User: The target is an endoplasmic reticulum-type signal peptidase from Paenibacillus: MLASKGYVDIPSHGVSMFPLIRTGNICRFEPFSAERLQAGDILLYLSDKGVLVGHRYCRQTRENGRTLFICKGDSQDYDDPPLTSEQLLGRLVSIRKGRVELRADGLLLAGWGKIIIRLPLLSTGIHWYLRAARKLRGMKAVT

The starting binder is a nanobody: DVQLVESGGGLVQPGGSLRLSCAASESIASAPFMAWYRQGPGEQRELVAVILRSGSTGYADSVKGRFTISRDNAKNMVYLLMSNLRPEDTAVYYCNRYMEPPWGQGTQVTVSS

How does it sit?

Model: All structures and binding effects here are computational predictions, not measurements. Binder F33 in CDR1 and V50 in CDR2 rest on target L89. Also in CDR2, L52 lies against target L46 and Q87, while R53 forms a salt bridge with target E86.

In CDR3, Y98 meets target L2, M99 covers target Y7, V8 and P31, and P101 lies along target S4 to G6. Framework residues Y37, Q44 and L47 together reach target V8 to I10 and the target's own L52.

User: What does Y59L in CDR2 do?

Model: It is predicted to be harmless, with no real gain, so the start remains the running best. Either side chain only grazes target G50 and L52. Nearby, target E86 loses its salt bridge but gains contact with binder L52 and hydrogen bonds to binder S54, which may compensate.

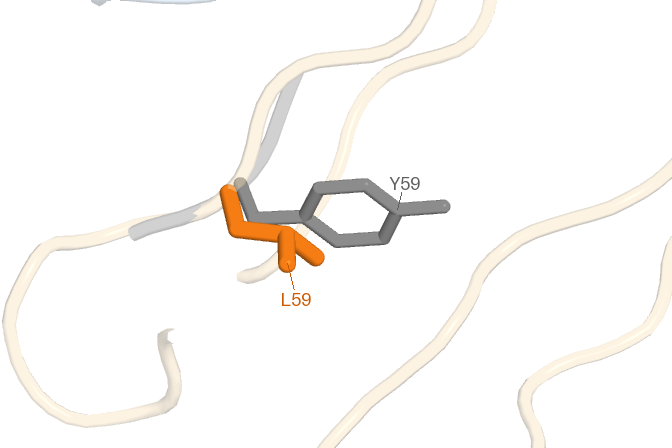
Y59L is shown with the old side chain gray and the new one orange; target residues, blue in close-ups, are too distant to appear. Throughout, dashed lines are the polar contacts of just the one model drawn; a bond that most other predictions lack is treated as absent in the text.

User: What about F33L/P101E, in CDR1 and CDR3?

Model: The pair is predicted to be very harmful. Binder F33 covered target L89 and P101 lay along target S4 to G6, but this design has no reliable placement. Losing either ring could be responsible.

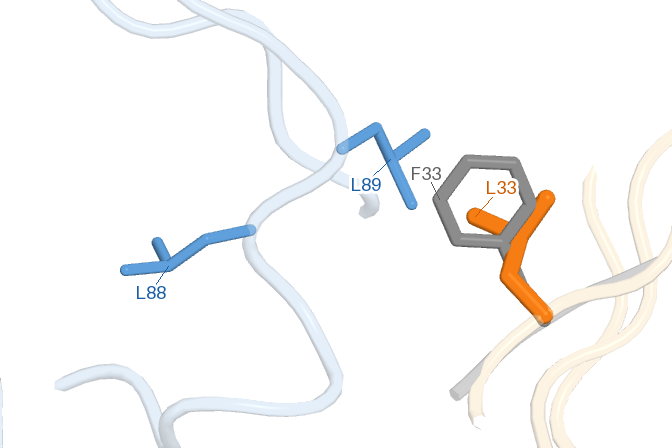
F33L is overlaid on the earlier pose beside target L88 and L89.

User: And G58D in CDR2?

Model: This is predicted to be very harmful. The glycine skimmed target L46 and G50, and with aspartate the pose is uncertain. There may be little room for a side chain, or the backbone may need glycine's flexibility.

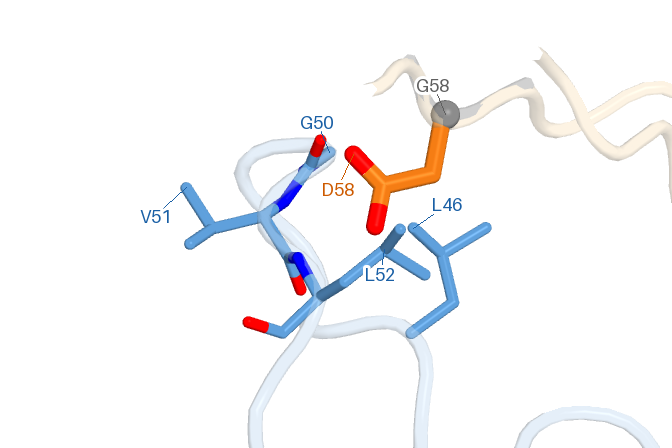
G58D is overlaid on the earlier pose near target L46, G50, V51 and L52.

User: How does G58P fare?

Model: Proline, too, is predicted to be severely harmful. No dependable pose replaces glycine's light contact with target L46 and G50. Proline adds bulk and restricts the backbone, which fits either explanation.

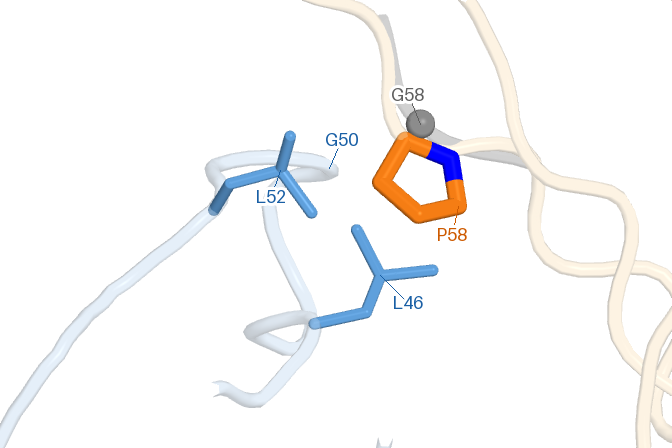
G58P is laid onto the earlier pose by target L46, G50 and L52.

User: What of R53A/Y98L, in CDR2 and CDR3?

Model: Together they are predicted to be very harmful. Alanine cannot keep the salt bridge to target E86, and leucine replaces the ring that met target L2. The pose is doubtful, and neither substitution can be singled out.

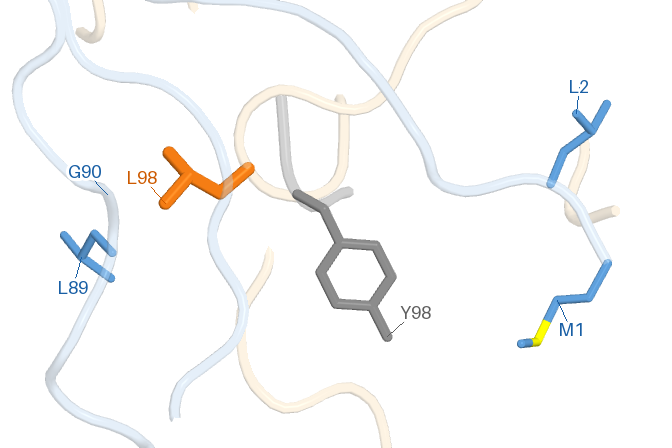
Y98L is shown with target M1, L2, L89 and G90.

User: And P32F/G58L, in CDR1 and CDR2?

Model: That combination is predicted to be strongly harmful, leaving the placement unclear. Binder P32 had no stable contact, while G58 brushed target L46 and G50. Losing the glycine may suffice, though phenylalanine could contribute.

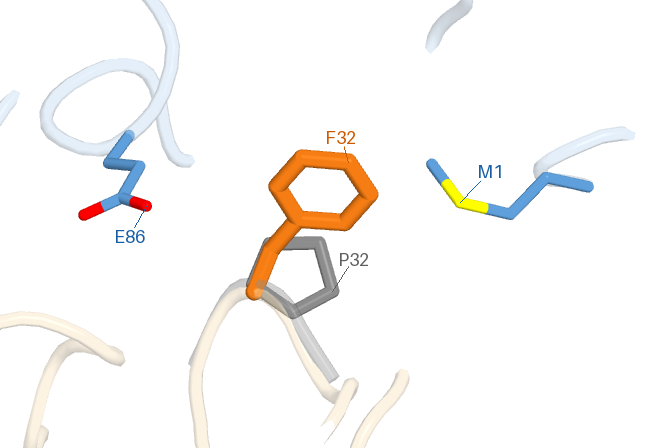
P32F is overlaid on the earlier pose near target M1 and E86.

User: What happens with S56F/M99I, in CDR2 and CDR3?

Model: It is predicted to be harmful. Binder S56 grazed target L46, and M99 spanned target Y7, V8 and P31. Branched isoleucine may fit less well than flexible methionine, but the paired substitution and an unreliable pose leave the cause open.

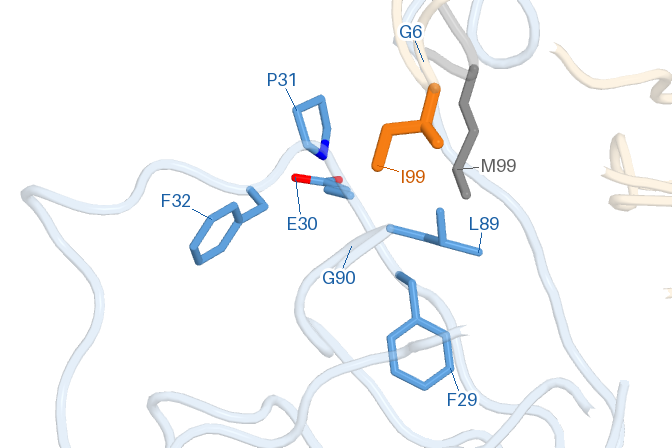
M99I is shown with target G6, F29 to F32, L89 and G90.

User: How about binder L52Y in CDR2?

Model: Tyrosine is predicted to be very harmful. Leucine nestled against target L46 and Q87, where a larger, polar ring may not fit; no trustworthy pose emerges.

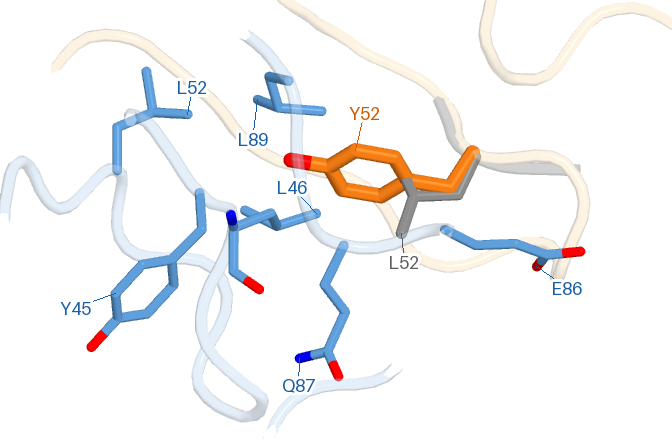
L52Y is overlaid on the earlier pose among target residues including L46, E86, Q87 and L89.

User: And G58A/Y59F in CDR2?

Model: These are predicted to be very harmful. Both original residues only skimmed the surface around target G50, and the new placement is uncertain. Since position 59 tolerated leucine, suspicion falls on losing the glycine.

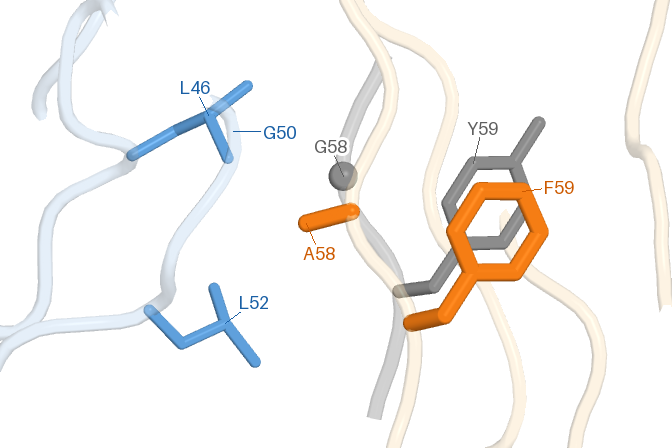
G58A/Y59F is shown beside target L46, G50 and L52.

User: What does V50P in CDR2 do?

Model: It is predicted to be helpful and becomes the running best. Proline keeps valine's contact with target L89 and also reaches target L52. Its compact, nonpolar ring may suit this leucine patch.

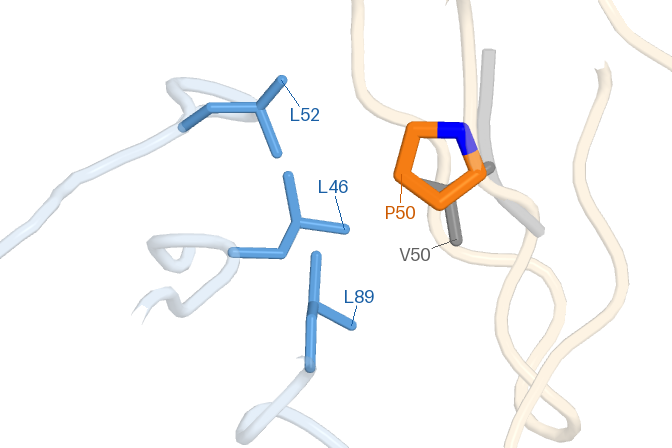
V50P is shown with target L46, L52 and L89.

User: What about adding Y98M in CDR3?

Model: Methionine is predicted to be helpful, making V50P/Y98M the running best. In the V50P design, Y98 rested on target P31 and hydrogen-bonded to the backbone of target F32; methionine merely brushes that proline. Binder P32 gains contact with target E86, while binder P101 leaves target K5. These contacts do not clearly explain the gain.

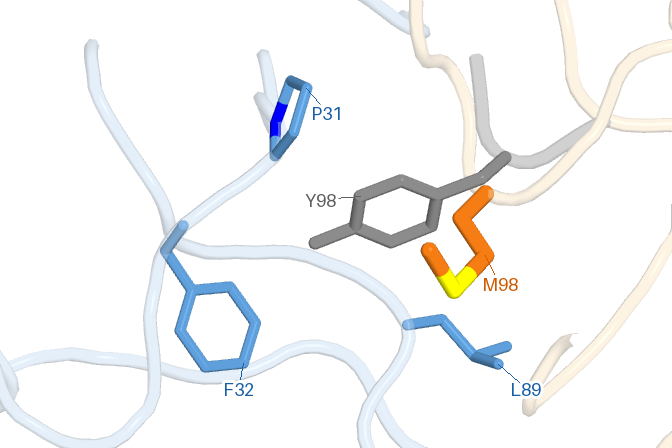
Y98M is shown with target P31, F32 and L89.

User: And P102M in CDR3?

Model: It is predicted to be harmful. Neither residue holds a steady contact, but binder P32 and L52 both lose target E86, and binder Q44 loses a hydrogen bond to target Y7. Proline may help by shaping the loop.

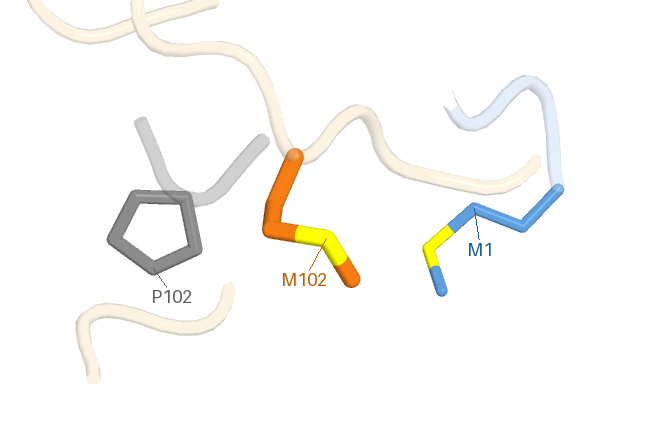
P102M is shown near target M1.

User: How does M99F fare?

Model: Phenylalanine is predicted to be harmful. It retains methionine's contacts with target Y7, V8, E30 and P31 and adds target L89 and G90, yet binder P32 loses target E86. The rigid ring may nudge the binder out of position.

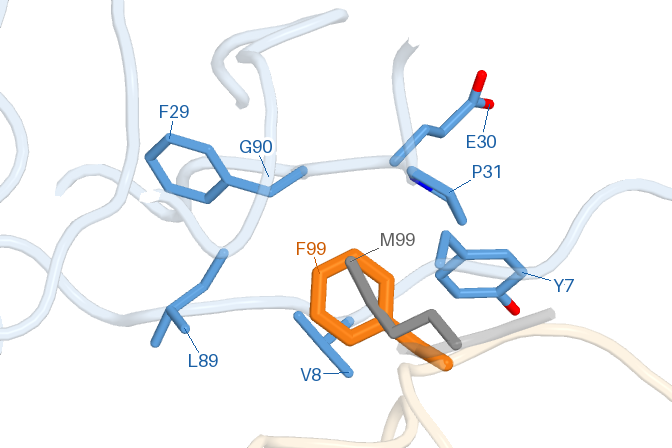
M99F is shown among target residues including Y7, V8, P31 and L89.

User: What about binder L52H?

Model: That substitution is predicted to be very harmful. Leucine lay against target L46, E86 and Q87, whereas histidine yields no convincing placement. As with tyrosine, a polar ring seems a poor replacement for an aliphatic side chain.

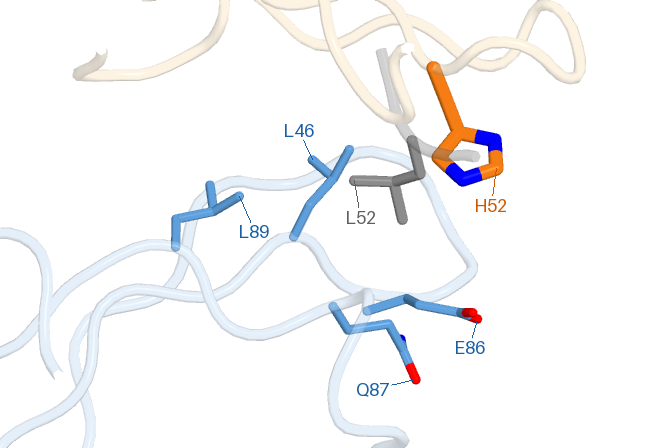
L52H is shown with target L46, E86, Q87 and L89.

User: And Y59Q/M99A?

Model: The pair is predicted to be harmful. Binder Q59 and A99 gain backbone hydrogen bonds to target G50 and Y7 respectively, but alanine gives up target V8, E30 and P31. Binder M98 takes over the latter two, while binder P32 loses target E86 and binder Q44 its bond to target Y7. Reduced packing is a plausible cause, though it is not isolated.

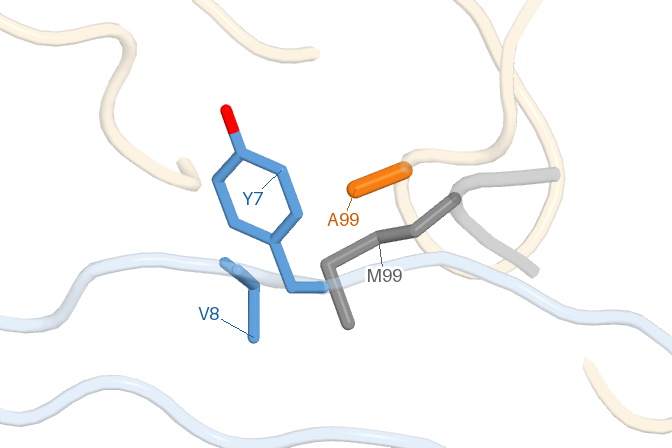
M99A is shown by target Y7 and V8, with the old binder laid onto the new pose.

User: What does P32K/S56G do, in CDR1 and CDR2?

Model: It is predicted to be helpful, and both substitutions join the running best. Lysine keeps proline's contact with target E86 and adds target S85, while glycine, like serine, just grazes target L46. A positive charge may suit the nearby glutamate, but either substitution could supply the gain.

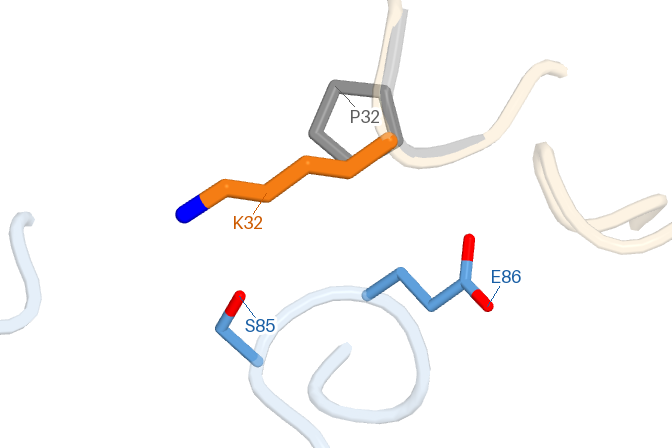
P32K is shown with target S85 and E86.

User: And T57G in CDR2?

Model: Glycine here is predicted to be very harmful. Faint contacts with target L46 and G50 persist, but binder K32 loses target S85, binder R45 loses target Y7, and binder R53 loses its salt bridge to target E86. Threonine may brace CDR2.

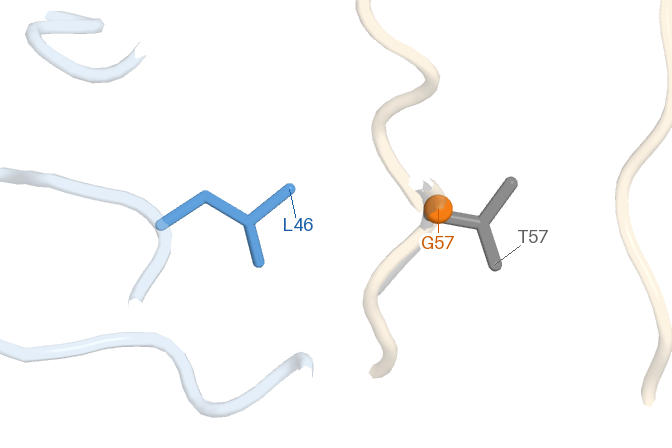
T57G is shown beside target L46.

User: Which design is best overall?

Model: P32K/V50P/S56G/Y98M is predicted to be far better than the start, with moderate confidence in its interface: DVQLVESGGGLVQPGGSLRLSCAASESIASAKFMAWYRQGPGEQRELVAPILRSGGTGYADSVKGRFTISRDNAKNMVYLLMSNLRPEDTAVYYCNRMMEPPWGQGTQVTVSS

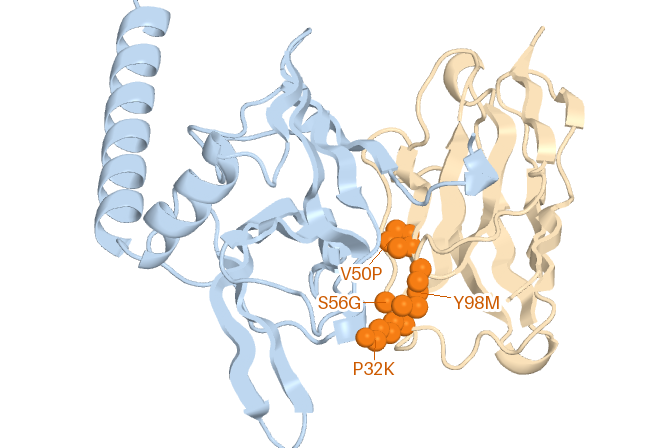
The final complex shows the target in pale blue and the binder in pale orange, with substituted side chains as orange spheres.

User: What does this target want from a binder?

Model: The predictions favor nonpolar cover for target L89 and L46, supplied by binder F33, a compact P50 and an aliphatic L52. Target E86 is best met by positive or hydrogen-bonding partners, here binder K32, R53 and S54. A flexible binder M99 spans target Y7, V8, E30 and P31, while framework Y37, Q44, R45, L47 and W103 line target K5 to D9.

They also favor methionine over tyrosine at binder position 98, and keeping binder T57, G58 and P102 despite their scant contact. They argue against polar rings at binder position 52, phenylalanine at 99, and replacing the glycine at 58.